The target is the FeS cluster biogenesis domain-containing protein from Abiotrophia.

Target sequence: MNFEFTNQAIDFIQQALSQADSKSYRILMDYVDGNSPYNEDPVGCHCNVMGKYRLLLVADNDPEVPFKLYSSKFETNFQPVYLNPLYDMMFDHQHKIGFDPAYPALTLSSDAGQITPKLPLIVALPNS

Starting minibinder sequence: GLDDIEARNRGVFETQVQIFRRVIRENPGDQEKRAMAAYYERILQRAFAAFLREMDRLIALQQ

The predicted pose of the binder on its target:
Amino acid sequence: MNFEFTNQAIDFIQQALSQADSKSYRILMDYVDGNSPYNEDPVGCHCNVMGKYRLLLVADNDPEVPFKLYSSKFETNFQPVYLNPLYDMMFDHQHKIGFDPAYPALTLSSDAGQITPKLPLIVALPNS
Amino acid sequence: GLDDIEARNRGVFETQVQIFRRVIRENPGDQEKRAMAAYYERILQRAFAAFLREMDRLIALQQ
Repeated sequence: MNFEFTNQAIDFIQQALSQADSKSYRILMDYVDGNSPYNEDPVGCHCNVMGKYRLLLVADNDPEVPFKLYSSKFETNFQPVYLNPLYDMMFDHQHKIGFDPAYPALTLSSDAGQITPKLPLIVALPNS
Repeated sequence: GLDDIEARNRGVFETQVQIFRRVIRENPGDQEKRAMAAYYERILQRAFAAFLREMDRLIALQQ
């Protein structure tokens, strides 16, 4: 499994990091379930199966994150991406994390097409 | 409009169906993974059918 970030996606993430105290962080590719950290949106719509993808920026030592569940690590052209291997069937072999300036938002696609047109970026880093 | 929203959502649905079918095809010895992918495709089919009913409802409000 592989992820590639576009330059626009990297710029968007780095802008979010510049607004946080981000000395050391990890990128999680999350498919939301009951164990997902920082899930403040209630799961209310059964028809929105494709709305469960998120990208999380978390501190490497965050006590709220069940890091043992995010045990799959994938090197990228930017930073490593971690995910829960229980949900590897929700992903393809080759992915692109892009950026759509119209929202603005990150996007997730594969060689089969677009997986989600809006990939939420959750910045769970200490900052005040 | 509504036609663009439906076309985009159909494209996303078809992409994920292809991913699940690839998982099934590429894991012939892994019955659990094949069953999980098939189950998620069924959930996705139901979710897309519900989305299409909602699109029909919104189109009808134009009458």

All structures and binding outcomes here are computed predictions, and none has been measured experimentally.

The first mutant changes binder leucine 44 to phenylalanine on helix 2, where the leucine rests against target Met50. The substitution is predicted to strengthen binding greatly. Phe44 keeps that contact and also reaches target Val49 and Met90, so the larger ring probably fills a hydrophobic patch that leucine only partly covers. This mutant becomes the baseline, the design on which further substitutions are built and judged.

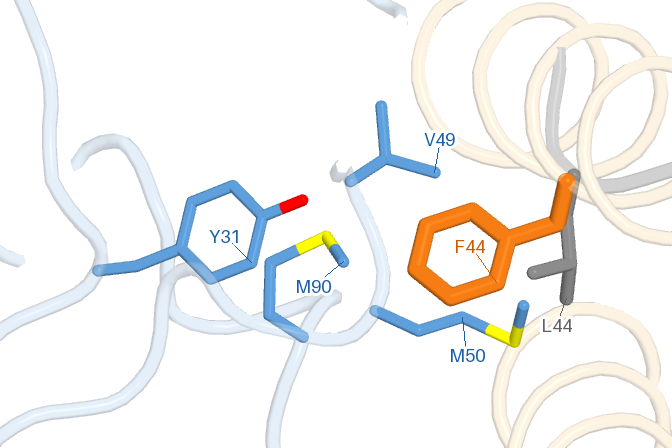
Leucine 44 to phenylalanine, with the old side chain in gray, the new one in orange, and target Tyr31, Val49, Met50 and Met90 in blue. Only one of the repeated predictions is pictured each time, with dashes for its possible hydrogen bonds; a bond that most other predictions lack is treated as absent in the text.

At the same position, phenylalanine 44 to glutamine replaces the ring lying against target Val49, Met50 and Met90. Introducing it sharply decreases predicted affinity. Gln44 touches only Val49, while binder Gln16 loses its hydrogen bond to the target Met90 backbone and binder Ile43 loses contact with target Val49. A polar amide seems a poor match for this greasy surface.

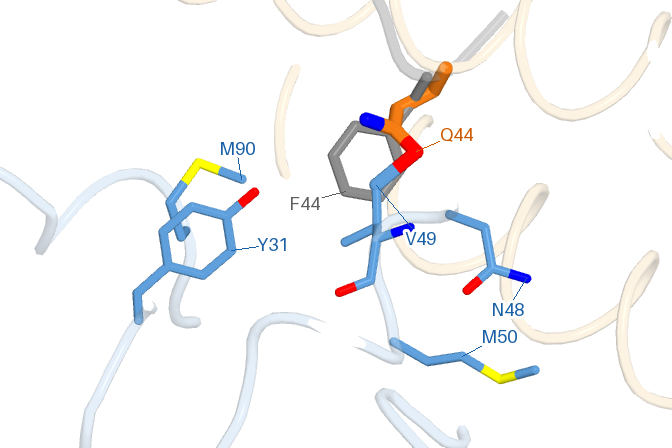
Phenylalanine 44 to glutamine, beside target Val49, Met50 and Met90.

Threonine 15 to histidine comes together with glutamate 26 to lysine, both on binder helix 1. Thr15 lies along target Ala112 to Ile115 and hydrogen bonds to the Gln114 backbone there, while Glu26 hydrogen bonds to target His93. Carrying both substitutions, the binder is severely impaired in predicted binding. No reliable bound arrangement emerges, and this pair alone cannot show which change is responsible.

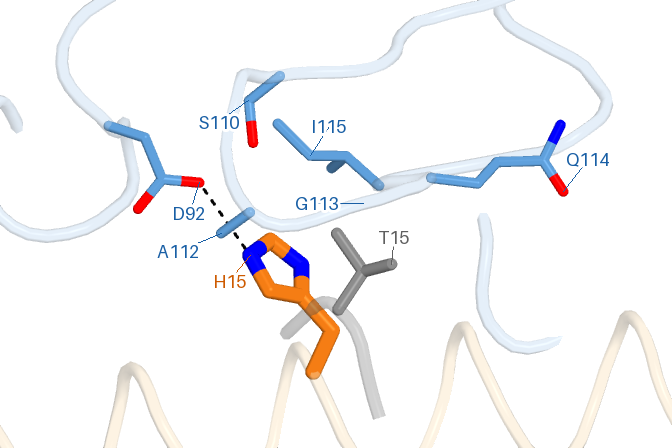
Threonine 15 to histidine, beside target Ala112, Gly113, Gln114 and Ile115.

Isoleucine 19 to leucine alters a helix 1 residue that sits against target Asp92 and Ile115. This mutant is predicted to perform far worse than the baseline. Leu19 keeps both neighbours and adds target Phe91, so the contacts do not explain the loss. The site may prefer the particular shape of isoleucine.

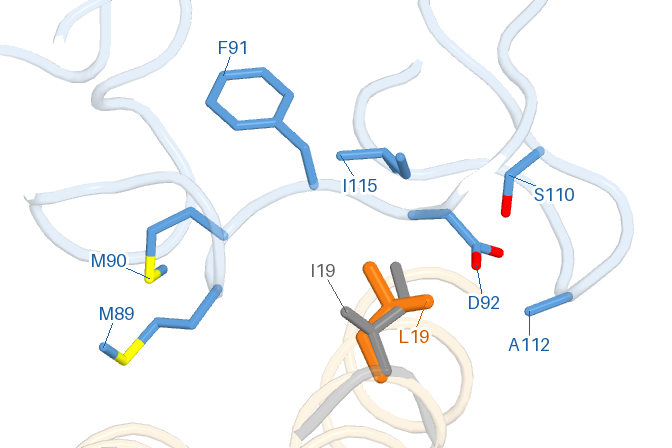
Isoleucine 19 to leucine, with target Phe91, Asp92 and Ile115.

On helix 2, alanine 47 to leucine enlarges a side chain that only grazes target Val49. The substitution leaves a weaker binder in the prediction. Leu47 does meet target Val49 and Met50, but the added hydrophobic contact brings no benefit, perhaps because it crowds a patch already occupied by binder Phe44.

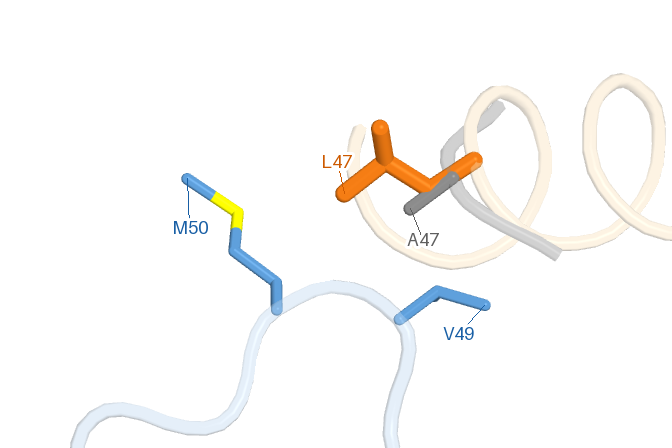
Alanine 47 to leucine, next to target Val49 and Met50.

Glutamate 26 to lysine is now made alone, replacing the binder's hydrogen bond partner for target His93. Modelled with the target, the mutant appears to be a much weaker binder, and it cannot be placed with confidence. Lysine reverses the charge and cannot accept a hydrogen bond, either of which could matter. This substitution is enough to account for the earlier double mutant's result, leaving the effect of His15 unknown.

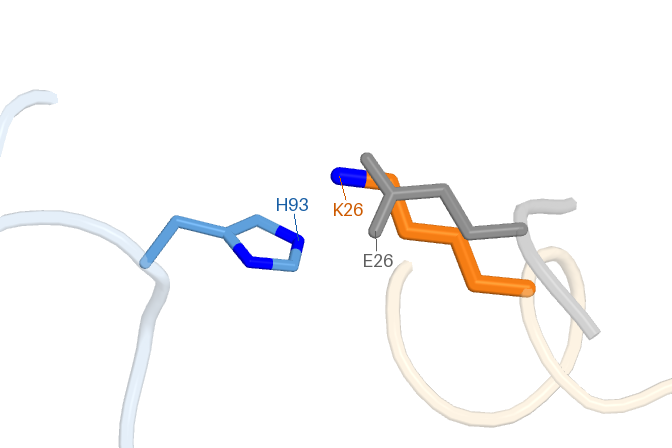
Glutamate 26 to lysine, next to target His93.

Glutamine 18 to alanine trims a helix 1 side chain that leans on target Ala112. The substitution leaves predicted binding about as it is. Ala18 hardly reaches Ala112, while binder Arg22 gains contact with target His93. The glutamine apparently contributes little, though the baseline retains it.

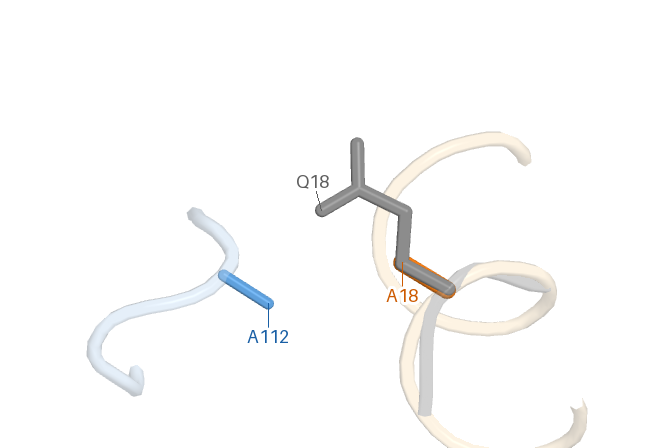
Glutamine 18 to alanine, next to target Ala112.

Threonine 15 to phenylalanine changes the binder residue that lies along target Ala112 to Ile115 and bonds to the Gln114 backbone. Introducing it greatly lowers predicted affinity, and the model finds no convincing complex. The ring has no hydroxyl for that hydrogen bond and is probably too bulky to sit so near the target's main chain.

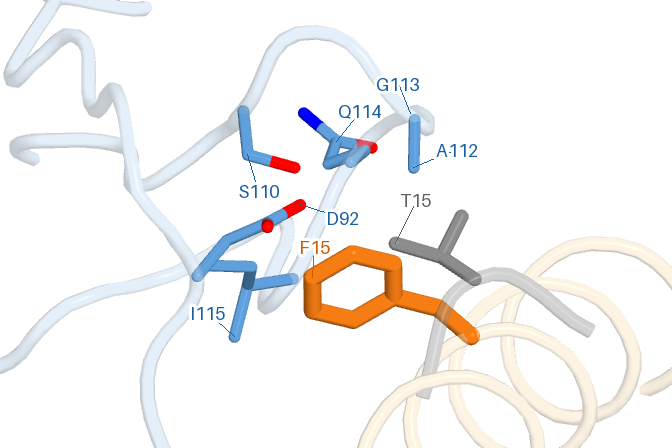
Threonine 15 to phenylalanine, with target Ala112, Gly113, Gln114 and Ile115.

The next mutant combines asparagine 9 to methionine on helix 1 with isoleucine 43 to tyrosine on helix 2. Asn9 just brushes target Met50, and Ile43 rests on target Val49. With this pair, predicted binding is heavily impaired relative to the baseline. Both new residues make much the same contacts as the old ones, although binder Arg8 loses its packing against target Pro117. That hardly explains so large a drop, and neither substitution can be singled out.

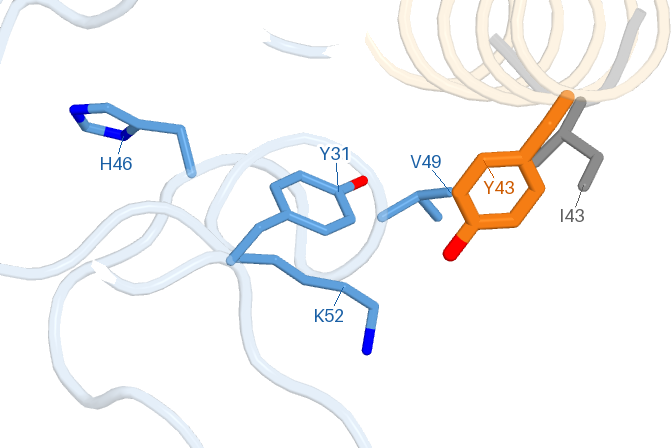
Isoleucine 43 to tyrosine, with target Tyr31, His46, Val49 and Lys52.

Valine 12 to threonine is paired with tyrosine 39 to leucine. Val12, on helix 1, touches target Ile115, whereas Tyr39, on helix 2, has no consistent target contact. Against the target, this mutant is computed to do worse than the baseline. Thr12 touches target Gln114 and Ile115, and Leu39 still has no steady partner. A hydroxyl in a hydrophobic contact may be costly, but an indirect effect from position 39 is also possible.

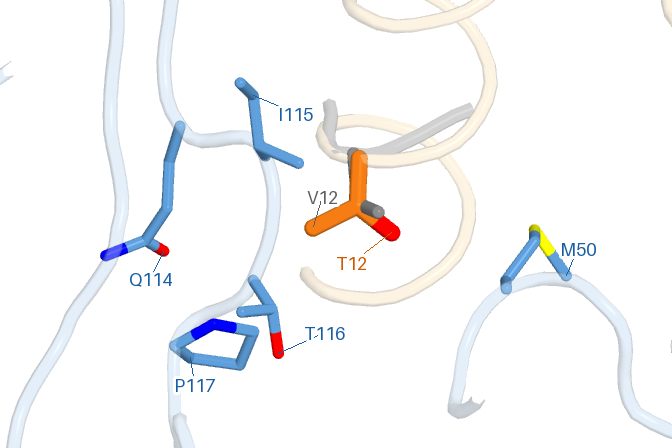
Valine 12 to threonine, with target Met50, Gln114 and Ile115.

Valine 23 to isoleucine adds a carbon to a helix 1 residue in contact with target Met89. The result is predicted to be a weaker binder. Ile23 still meets Met89, but the salt bridge between binder Lys33 and target Asp88 disappears, suggesting that the extra bulk shifts this end of the binder.

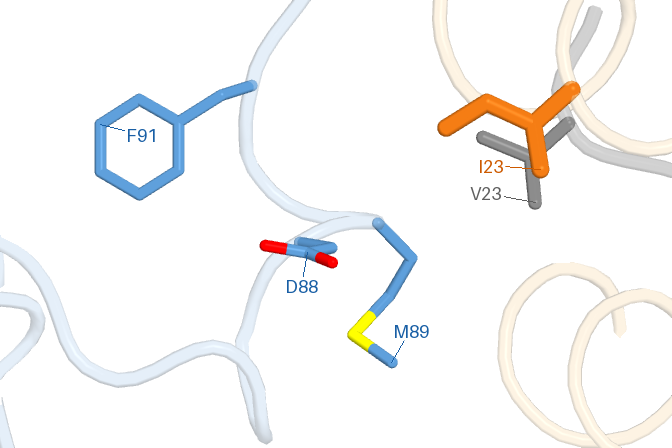
Valine 23 to isoleucine, beside target Asp88, Met89 and Phe91.

Threonine 15 to tyrosine returns to the binder position that hugs target Ala112 to Ile115 and bonds to the backbone there. In the model, this mutant seems a far weaker binder, with no dependable bound position. Tyrosine has a hydroxyl, but at the far end of a large ring. Together with the phenylalanine result, this suggests there is room for only a small side chain.

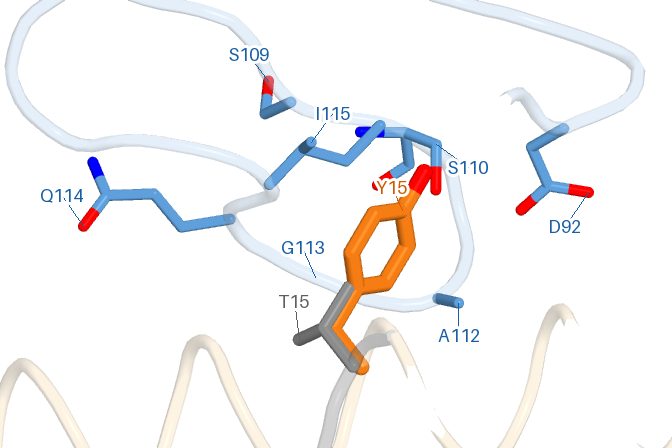
Threonine 15 to tyrosine, laid onto the earlier design's pose, with target Ala112, Gly113, Gln114 and Ile115.

Phenylalanine 44 to valine puts a small hydrophobic residue where the binder's ring meets target Val49, Met50 and Met90. The substitution is expected to weaken binding greatly. Val44 reaches only Val49, and binder Gln16 loses its hydrogen bonds to target Tyr53 and the Met90 backbone. Hydrophobicity alone appears insufficient, as the side chain probably also has to span the patch.

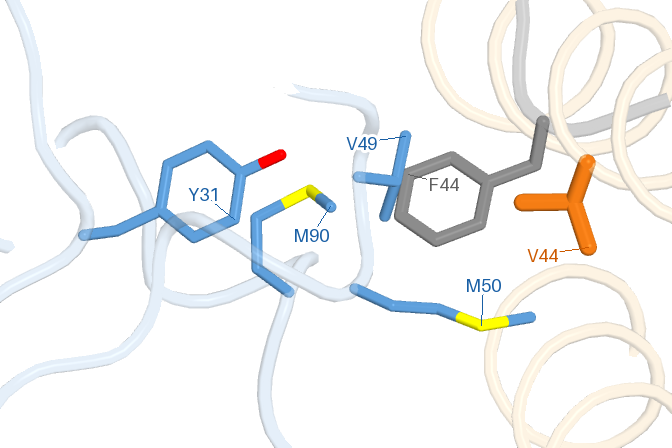
Phenylalanine 44 to valine, with target Val49, Met50 and Met90.

Asparagine 9 to glutamate accompanies isoleucine 19 to threonine on binder helix 1. Asn9 makes only glancing contact with target Met50, while Ile19 sits against target Asp92 and Ile115. Introducing the pair cuts predicted affinity steeply, and the binder's placement becomes uncertain. Threonine keeps isoleucine's branching but is smaller and more polar, which may spoil the packing, though the new charge at position 9 could also contribute.

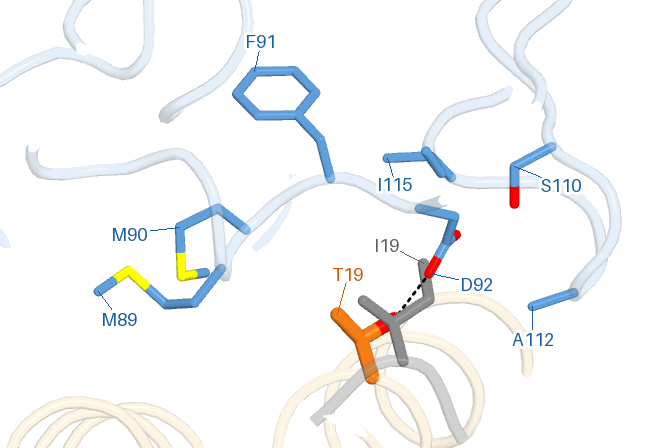
Isoleucine 19 to threonine, with target Phe91, Asp92 and Ile115.

Isoleucine 19 to asparagine is combined with phenylalanine 44 to tyrosine. Binder Ile19 contacts target Asp92 and Ile115, and binder Phe44 covers target Val49, Met50 and Met90. Carrying both, the binder falls far below the baseline in predicted binding and leaves no trustworthy complex to inspect. Both changes bring polar groups up against nonpolar target side chains, so either or both could be responsible.

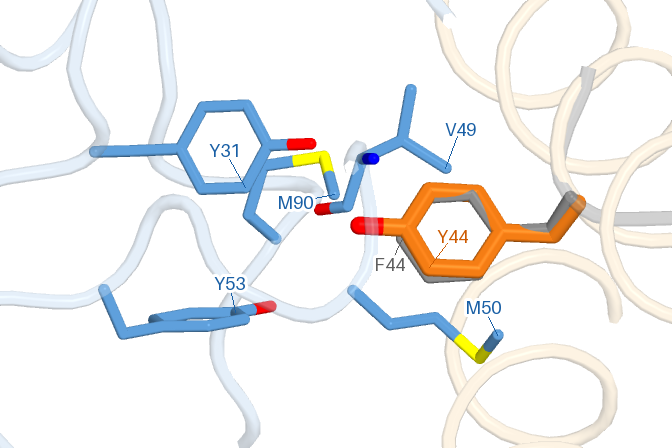
Phenylalanine 44 to tyrosine, laid onto the earlier design's pose, with target Val49, Met50, Tyr53 and Met90.

Isoleucine 43 to glutamate puts a charge on helix 2, where the isoleucine rests on target Val49. This mutant is predicted to perform better than the baseline. Glu43 touches the same valine and gains no new partner, so the contacts leave the improvement unexplained. The position may be partly exposed, letting the side chain's carbons meet Val49 while its carboxylate stays in water. Glu43 joins Phe44 in the baseline.

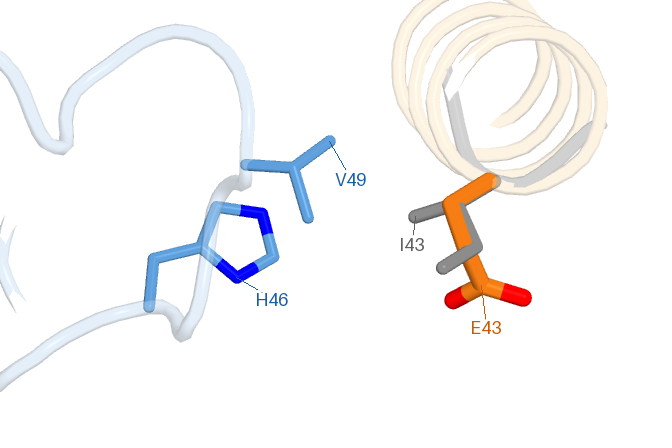
Isoleucine 43 to glutamate, beside target His46 and Val49.

Arginine 8 to glutamine and glutamine 16 to histidine are made together on helix 1. Arg8 hydrogen bonds to target Tyr103 and leans on target Pro117, while Gln16 hydrogen bonds to target Tyr53 and the Met90 backbone. The pair gives a stronger binder in the prediction. Gln8 keeps only the Pro117 contact. His16 gives up the backbone bond but retains the one to Tyr53, and it presses against target Tyr53 and Ile115. Binder Val12, Arg22 and Phe48 also gain contact with target Ile115, His93 and Met50, respectively. A ring that both packs and hydrogen bonds may suit this spot, but neither substitution is tested alone. Both enter the baseline.

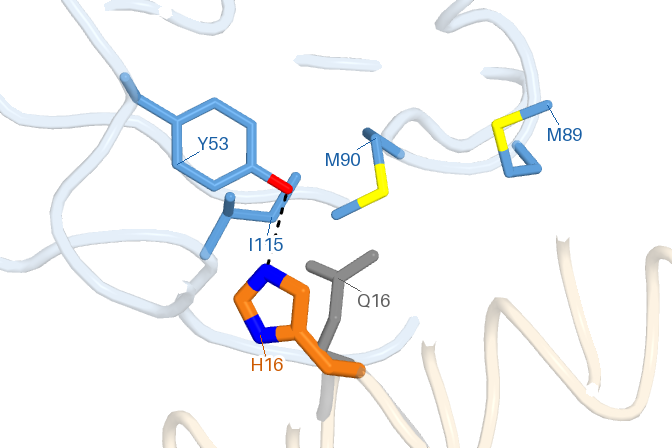
Glutamine 16 to histidine, with target Tyr53, Met89, Met90 and Ile115.

Phenylalanine 48 to methionine replaces a helix 2 ring that touches target Met50. In the modelled complex, this mutant looks like a weaker binder. Met48 finds no consistent partner, and binder Met36 and Tyr40 lose contact with target Leu86 and Tyr31, respectively. The rigid ring may seat helix 2 better than a flexible chain does.

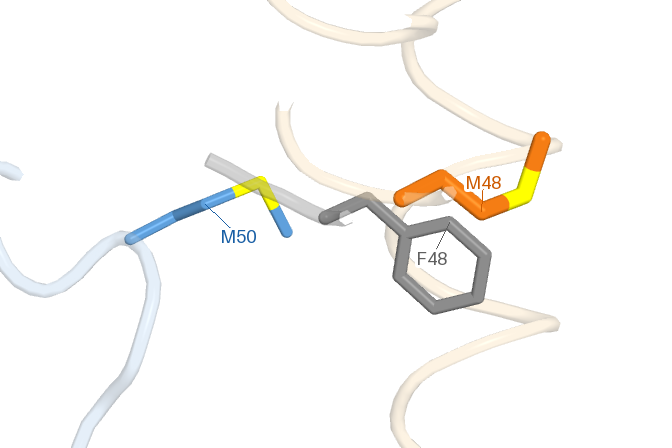
Phenylalanine 48 to methionine, next to target Met50.

Histidine 16 to arginine changes the binder residue that hydrogen bonds to target Tyr53 and lies against both it and target Ile115. The substitution is predicted to weaken binding greatly. Arg16 bonds to the backbones of target Val49, Met50 and Ile115 and rests against Met50 and Tyr53, but the Tyr53 hydrogen bond is gone. Binder Val12, Phe13 and Tyr40 also lose contact with target Ile115, Met50 and Tyr31, respectively. Accommodating a long, charged side chain probably costs more than the new bonds repay.

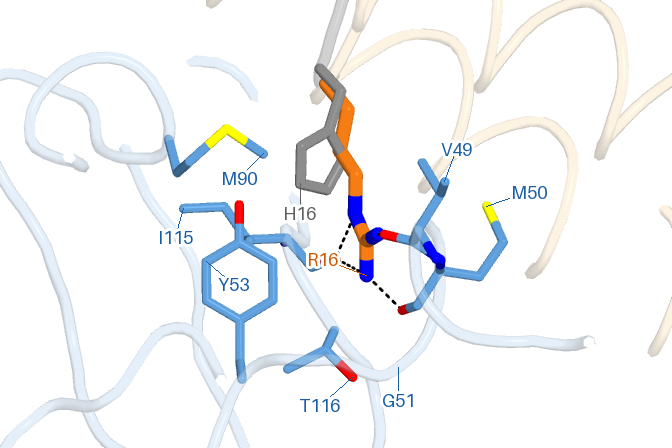
Histidine 16 to arginine, with target Val49, Met50, Tyr53 and Ile115.

The best design overall carries arginine 8 to glutamine, glutamine 16 to histidine, isoleucine 43 to glutamate and leucine 44 to phenylalanine. It is predicted to bind far better than the starting design, with a confidently modelled interface.

Final sequence: GLDDIEAQNRGVFETHVQIFRRVIRENPGDQEKRAMAAYYEREFQRAFAAFLREMDRLIALQQ

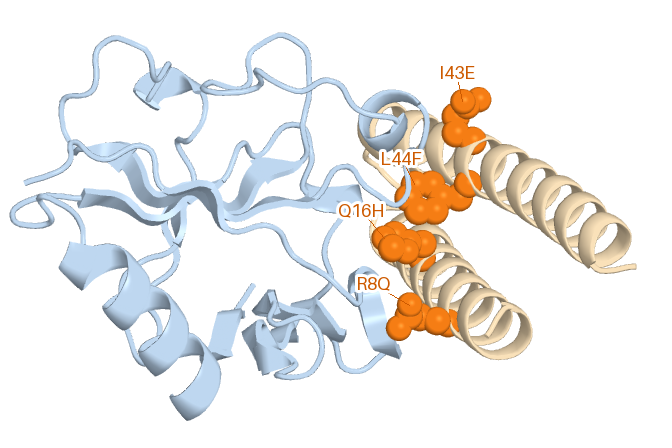
The whole final complex, with the target in pale blue, the binder in pale orange, and the side chains that differ from the start as orange spheres.

Against this target, the predictions favor covering the hydrophobic patch of Val49, Met50 and Met90 with a phenylalanine at binder position 44, supported by another at 48. Beside them, alanine is preferred to leucine at 47, and glutamate to isoleucine at 43. On helix 1, they favor a small, hydrogen-bonding threonine at 15 against the target backbone, isoleucine at 19, valine at 23 against target Met89, and glutamate at 26 for target His93. Histidine at 16, facing target Tyr53, is favored in combination with glutamine at 8, while position 18 tolerates alanine.

The predictions argue against large rings at binder position 15, arginine at 16, lysine at 26, and smaller or polar side chains at 44. Even conservative swaps at 19 and 23 are disfavored, and extra contacts from one side chain are no assurance of a better fit overall.